# Side-chain replacements in a nanobody against an AsnC family regulator

The target is an AsnC family transcriptional regulator from Rhodobacterales, possibly a single domain of it.

Target sequence: MRCVFVQFRCHPGKTYEVADEIYDREVVSELYSTSGDYDLMAKIYIPEDEDVGHWLSGKLFDIPGISRTLTTMTFKAF

Starting nanobody, numbered sequentially along the chain: QVQLVESGGGLVQAGGSLRLSCAASGATFSILNTTWFRQAPGKEREFVAAVSGSGRRTTYLPSVKGRFTISRDNAKNTVYLQMSSLKPEDTAVYYCGGSTRIEPRDEDGYDYWGQGTQVTVSS

Backbone model:
């Protein structure tokens, strides 16, 4: 499994609904509210042989109320 | 700073009802999960019920499901625990916790805590 982090910017007033829908998709390991330019951060494990962009679009990015996403890839750590 | 304050506890006979309140103040819009815990003397703190920021997602301890209802009123920044069919085993101090995580795994996942309110159920 490959670990990625996805940050979500939500349309005004939509953060709670978007958070609940993201979690209902049953694909995130952890989901947090955050300060700054984004409203939510998800920790996600993706199968090693999947295309990350295609996988995320198929699982999450069609949720109404998301205005922007930022995906951060990870590398093997110490 | 975010503060949580519990109220509504008291002494009640078995079979009775109480409604607990957890009022939040400060920058509360980032709380994705509010949870009631309880702690009886000599026991560890126990999860009771949780509700998401929208109020849509709820979870209950199996032994209270069907007797307790958690809800929230976002206009008042308050989470409620309606307790019905109370049993002596429900006697505890009840605490509310708030988390920036949507599904905290344990007590360490809660960023904010109230002071607690005592519930005593007599036989």

All structures and effects here come from computation, and none is measured by experiment.

## 1. T100S

Binder T100, in CDR3, hydrogen-bonds through its backbone to target S33. T100S is predicted to have essentially no effect on binding, so the starting design remains the reference, the best design so far. Serine loses a hydrogen bond but keeps the backbone-to-backbone pairing, which suggests that threonine's methyl group matters little.

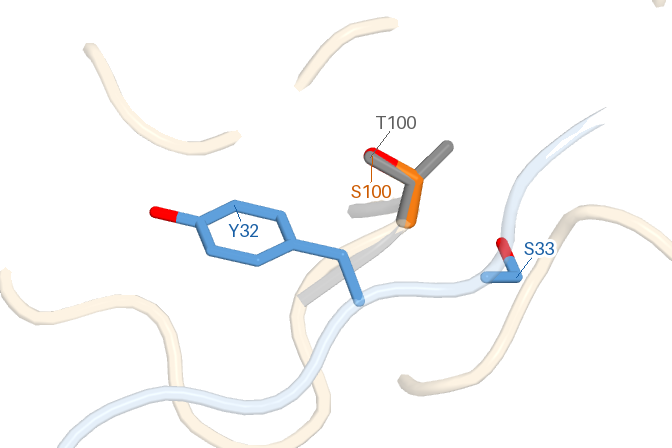
T100S beside target Y32 and S33, with the old side chain in gray, the new one in orange and target residues in blue. In every panel, a dashed line is a polar contact in that particular model; the text follows the consensus of the predictions, so the two can differ.

## 2. T100D

Let's talk about T100D, which puts a negative charge on the same partner of target S33. It is predicted to hurt binding and is not kept. The variant has no reliable placement on the target. One possibility is repulsion, since this site is already rich in acidic residues.

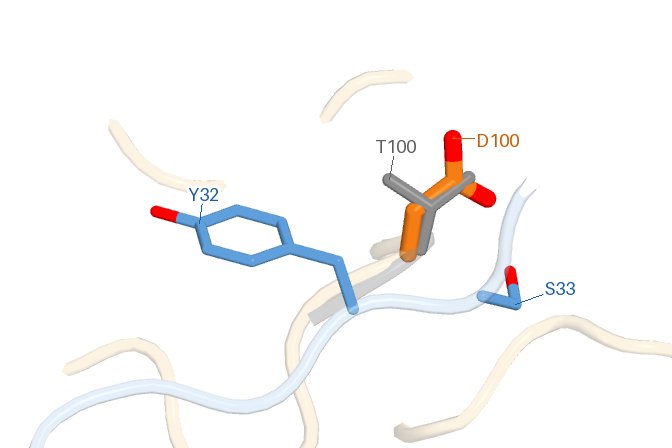
T100D with target Y32 and S33.

## 3. S30Q and S52R

Binder S30, in CDR1, makes a backbone hydrogen bond to target S33, and S52, in CDR2, hydrogen-bonds to target D20. If the binder undergoes S30Q and S52R, its complex is expected to form more readily, and this variant becomes the reference.

Q30 keeps the backbone bond, while R52 only grazes target D20 and Y23. Binder I31, S54 and framework R72 gain hydrogen bonds to target Y16 or D20, while R56 and T100 lose some bonding. The benefit may come from this resettling, and neither replacement can be credited alone.

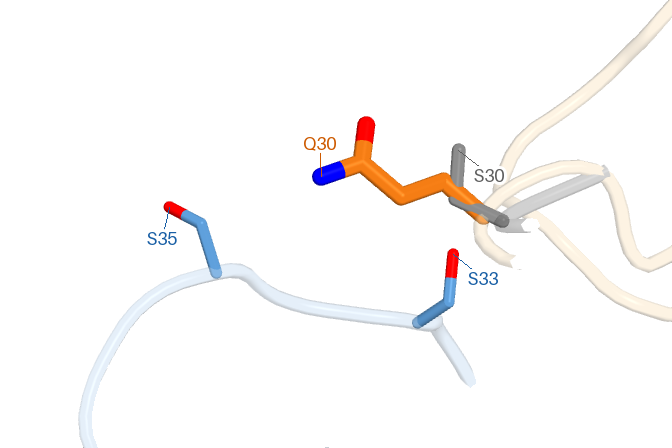
S30Q with target S33 and S35.

## 4. T28F and T100Q

The backbone of binder T28, in CDR1, bonds to target Y16, and that of T100 pairs with target S33. For the T28F and T100Q variant, the modelled interface binds about the same, and the reference stands.

F28 merely brushes target S35, while Q100 keeps the pairing and adds a bond to the S33 backbone. Binder R101 gains contact with target E30, but R56 loses its salt bridge to target D24. Gains and losses may cancel.

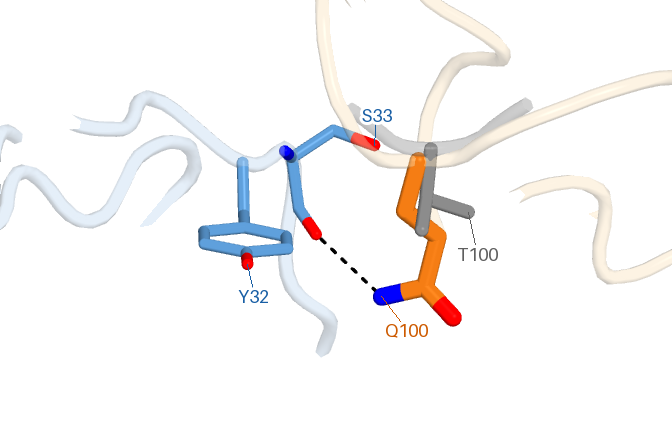
T100Q with target Y32 and S33.

## 5. E103F

Binder E103, in CDR3, rests against target Y23. With E103F in place, predicted binding is much weaker than for the reference, and glutamate stays. No dependable complex emerges. Two aromatic rings can stack, but this position may need glutamate's charge or flexibility.

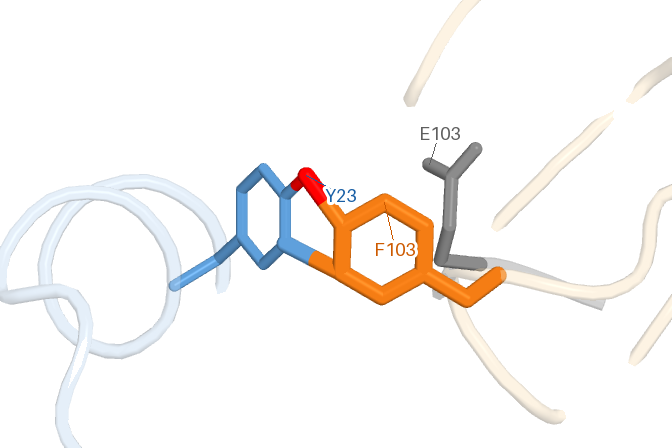
E103F with target Y23.

## 6. L32F and R57Y

This variant combines L32F in CDR1 with R57Y in CDR2. Binder L32 nestles among target Y16, Y32, S33 and L40, and R57 forms a salt bridge with target D24. Predicted affinity after these replacements is reduced, so both are dropped.

F32 reaches target T15 and A19 but leaves Y32, while Y57 lies against target D20 and hydrogen-bonds to D24. Binder R52 gains a salt bridge to D20, but S54, R56 and R72 lose contacts. The larger rings may displace the loops.

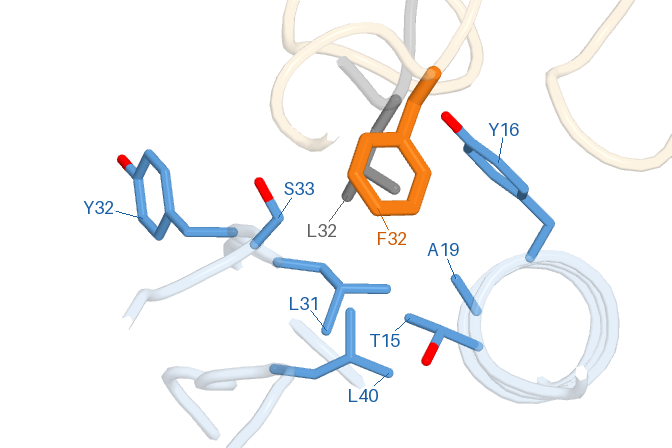
L32F with target T15, Y16, A19, L31, Y32, S33 and L40.

## 7. E103I

E103I puts a branched hydrocarbon in place of the glutamate that leans on target Y23. The prediction is strongly unfavorable, and the reference is unchanged. As with phenylalanine, no trustworthy binding mode appears. Both replacements remove charge and add hydrophobic bulk, so either change could be responsible.

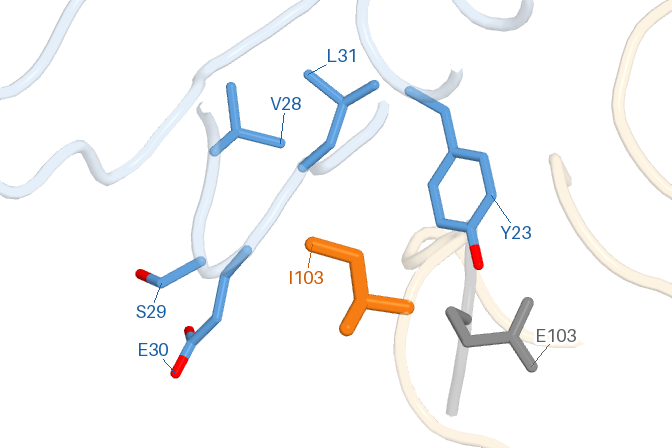
E103I with target Y23, V28, S29, E30 and L31.

## 8. I102A

Next consider I102A in CDR3. Binder I102 fits against target Y23 and L31 and pairs with the L31 backbone. The replacement is predicted to hurt binding and is set aside. The variant cannot be placed with confidence. Alanine could still make the backbone bond, so the likely loss is hydrophobic packing.

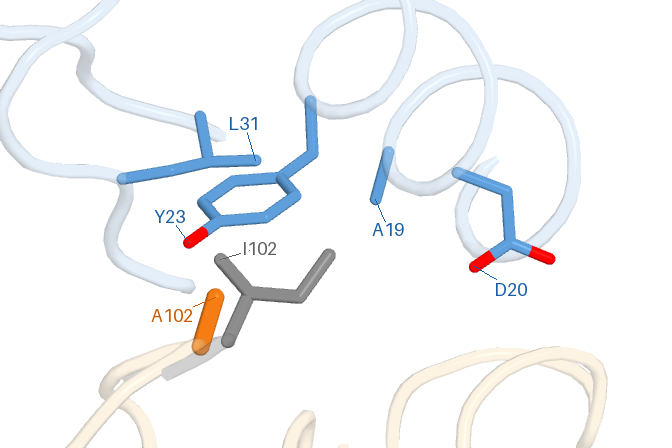
I102A with target A19, D20, Y23 and L31.

## 9. R57T and T100R

Binder R57 forms a salt bridge with target D24, and T100 pairs with the backbone of target S33. If the binder undergoes R57T and T100R, the complex is predicted to form far more readily. This variant is the new reference.

R100 preserves the pairing, and T57 only skims target D20. Binder R52 gains a salt bridge to D20 and now engages D24 as well, although R56 loses its bridge and I31 and S54 lose backbone bonds. One well-placed arginine may serve these aspartates better than a crowded cluster, but the two replacements' contributions cannot be separated.

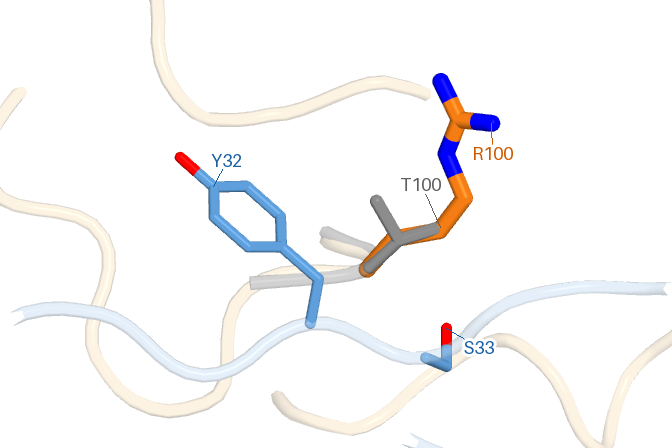
T100R with target Y32 and S33.

## 10. I31R and R52N

Binder I31, in CDR1, has slight contact with target Y16, while R52 bridges target D20 and D24. For the I31R and R52N variant, the interface is expected to bind much worse, and neither is retained. The complex is too uncertain to read. Asparagine is short and neutral, so it cannot reproduce the salt bridges, though R31 may also interfere.

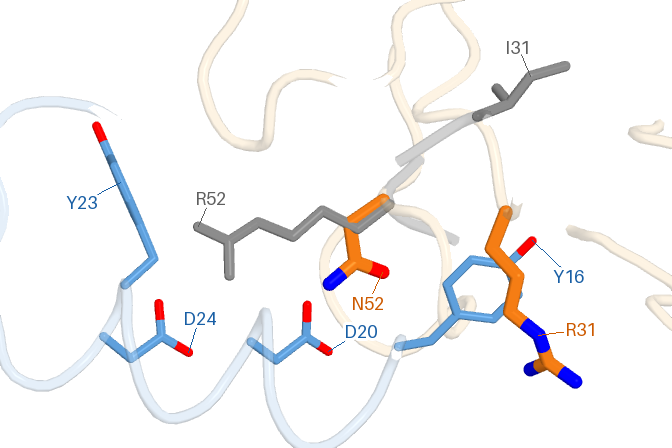
R52N and I31R laid onto the earlier design's pose, with target Y16, D20, Y23 and D24.

## 11. F29P and I31P

Binder F29 and I31, both in CDR1, lightly touch target Y16. With F29P and I31P in place, computed binding is far weaker than for the reference, which stands. No convincing arrangement is found. Proline restricts the backbone and lacks an amide hydrogen, so the pair may distort the loop carrying binder Q30 and L32.

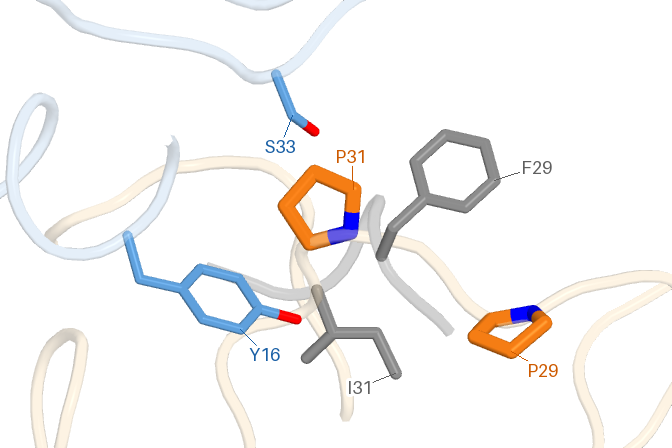
I31P and F29P laid onto the earlier design's pose, with target Y16 and S33.

## 12. E103F

E103F returns, now in the reference carrying T57 and R100, where binder E103 still contacts target Y23. Predicted affinity is greatly reduced, and glutamate stays. Again the binder finds no reliable position, suggesting that the problem is local to residue 103.

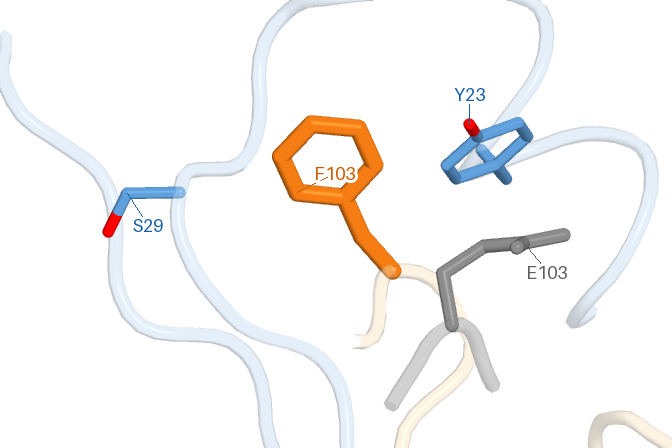
E103F with target Y23 and S29.

## 13. R52K and R101G

Binder R52 bridges target D20 and D24, and R101, in CDR3, lies against target Y32. R52K with R101G is computed to be unfavorable and is not carried forward.

K52 turns to target Y23, packing and hydrogen-bonding there without the salt bridges, and G101 scarcely reaches target L31 and Y32. CDR1 and CDR2 gain some contacts, but binder L32 loses target L40 and I102 loses target A19. Lysine may lack arginine's geometry for spanning the aspartates, and glycine may loosen CDR3.

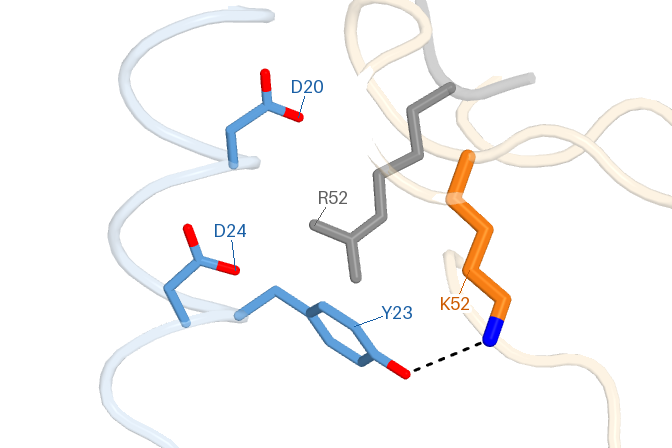
R52K with target D20, Y23 and D24.

## 14. R101A

Now take R101A, which shortens the same neighbor of target Y32. It is predicted to help binding, and the variant becomes the reference.

A101 still contacts Y32, and binder R105 gains a salt bridge to target E30. A methyl group apparently suffices here, and removing the long, charged side chain may let R105 approach.

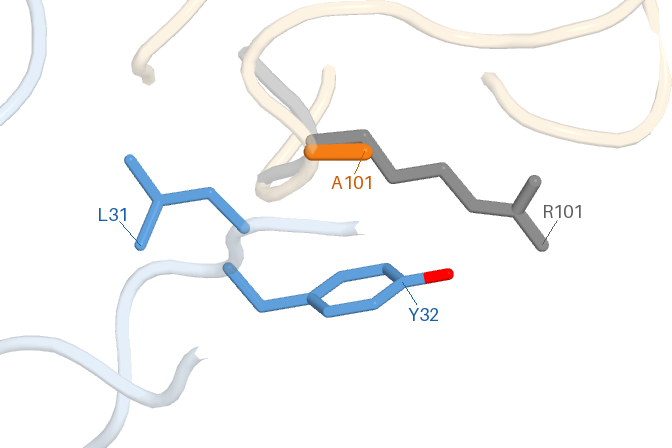
R101A with target L31 and Y32.

## 15. S54D and I102V

Binder S54, in CDR2, touches target Y16 and hydrogen-bonds to D20. Binder I102 contacts target A19, Y23 and L31. If the binder undergoes S54D and I102V, the complex is expected to form far less readily, so both are discarded.

No credible pose results. Aspartate would face the like charge of D20, and valine would fill less of the hydrophobic patch. Either could explain the loss.

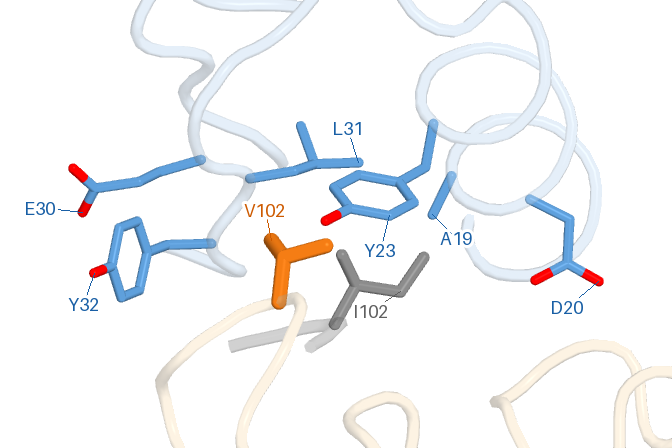
I102V laid onto the earlier design's pose, with target A19, D20, Y23, E30, L31 and Y32.

## 16. G53S and A101R

Binder G53, in CDR2, just reaches target Y16, and A101 sits against target Y32. For the G53S and A101R variant, the modelled interface binds much worse, and the reference holds.

Its placement is unresolved. Since R101 restores the previous reference, which had a defined pose, suspicion falls on G53S. The loop may need glycine's small size or backbone freedom.

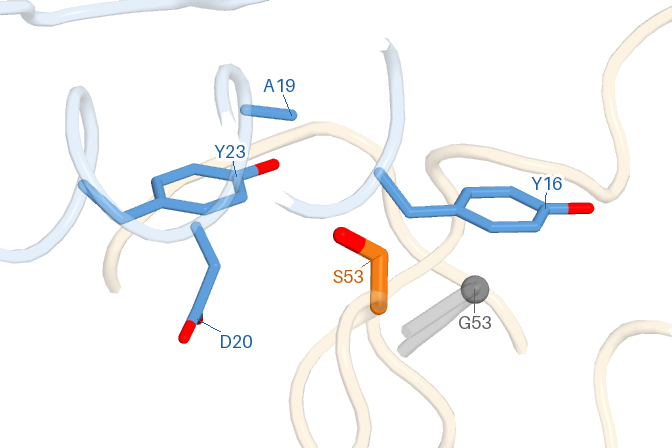
G53S with target Y16, A19, D20 and Y23.

## 17. R52L and S54T

Binder R52 bridges target D20 and D24, while S54 contacts target Y16 and D20. With R52L and S54T in place, predicted binding is much weaker than for the reference, and neither is adopted.

L52 settles against target Y23. T54 keeps its hydrogen bonding to D20 and packs against target Y16, E17 and D20. The extra packing probably cannot repay the lost salt bridges, although neither replacement is tested alone.

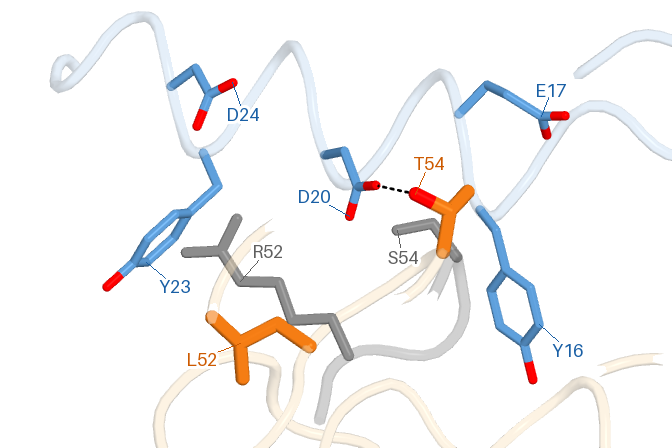
S54T and R52L with target Y16, E17, D20, Y23 and D24.

## 18. L32Y and I102G

Binder L32 sits among target Y16, Y32, S33 and L40, and I102 covers target A19, Y23 and L31. Expected affinity after L32Y and I102G is sharply reduced, so the reference stays. No reliable complex is obtained. Tyrosine may overfill one hydrophobic site while glycine empties the other, consistent with the earlier phenylalanine and alanine variants.

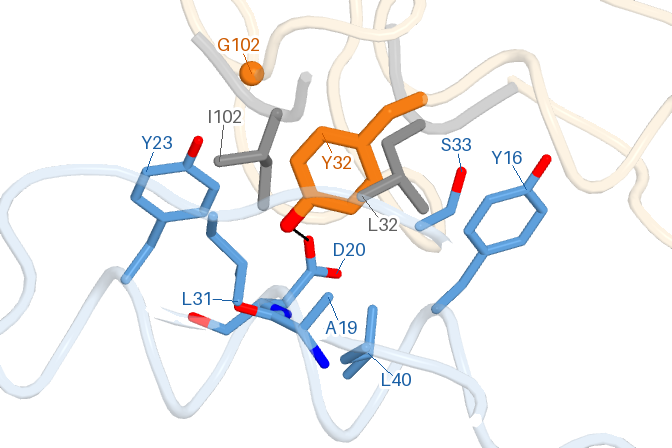
L32Y and I102G with target Y16, A19, D20, Y23, L31, S33 and L40.

## 19. L32K

L32K introduces a charge where leucine meets target Y16, Y32, S33 and L40. The prediction is strongly unfavorable, and leucine is retained. The binding mode becomes uncertain, plausibly because burying lysine's charge among mostly uncharged, hydrophobic neighbors is costly.

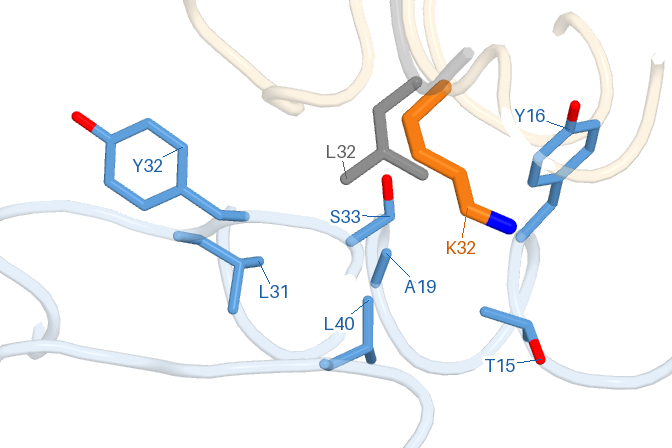
L32K with target T15, Y16, A19, L31, Y32, S33 and L40.

## What the target wants from a binder

The best design is variant 14, carrying S30Q, S52R, R57T, T100R and R101A. It is predicted to bind far better than the start, with moderate confidence in the modelled interface.

Final sequence: QVQLVESGGGLVQAGGSLRLSCAASGATFQILNTTWFRQAPGKEREFVAAVRGSGRTTTYLPSVKGRFTISRDNAKNTVYLQMSSLKPEDTAVYYCGGSRAIEPRDEDGYDYWGQGTQVTVSS

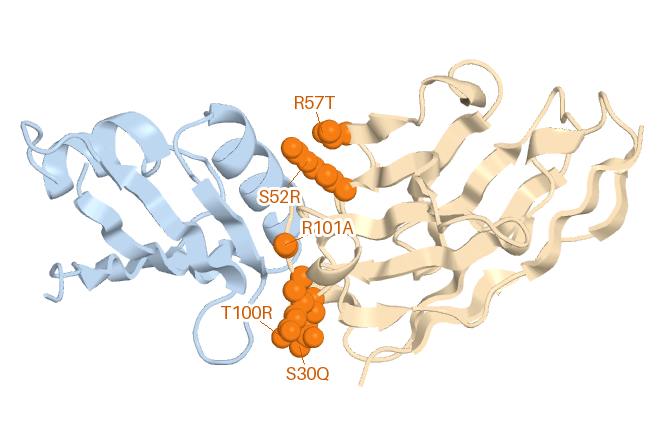
The final complex, with the target in pale blue, the binder in pale orange and side chains that differ from the start as orange spheres.

The predictions favor aliphatic side chains of the right size at two binder positions: L32 among target Y16, Y32 and L40, and I102 against target A19, Y23 and L31. Around them, the binder backbone bonds to the target's strand, at S33 from positions 30 and 100 and at L31 from 102. Position 100 accommodates threonine, serine, glutamine or arginine, while 101 does best with alanine.

For the target's acidic residues, the predictions favor binder R52 spanning D20 and D24, S54 bonding to D20, and R105 reaching E30. They also favor keeping binder G53, and E103 beside target Y23.

They argue against aspartate at 100, lysine at 32, a smaller residue at 102, and phenylalanine or isoleucine at 103. On evidence from paired replacements only, they also discourage aromatic rings at 32, prolines in CDR1, aspartate at 54 and giving up arginine at 52.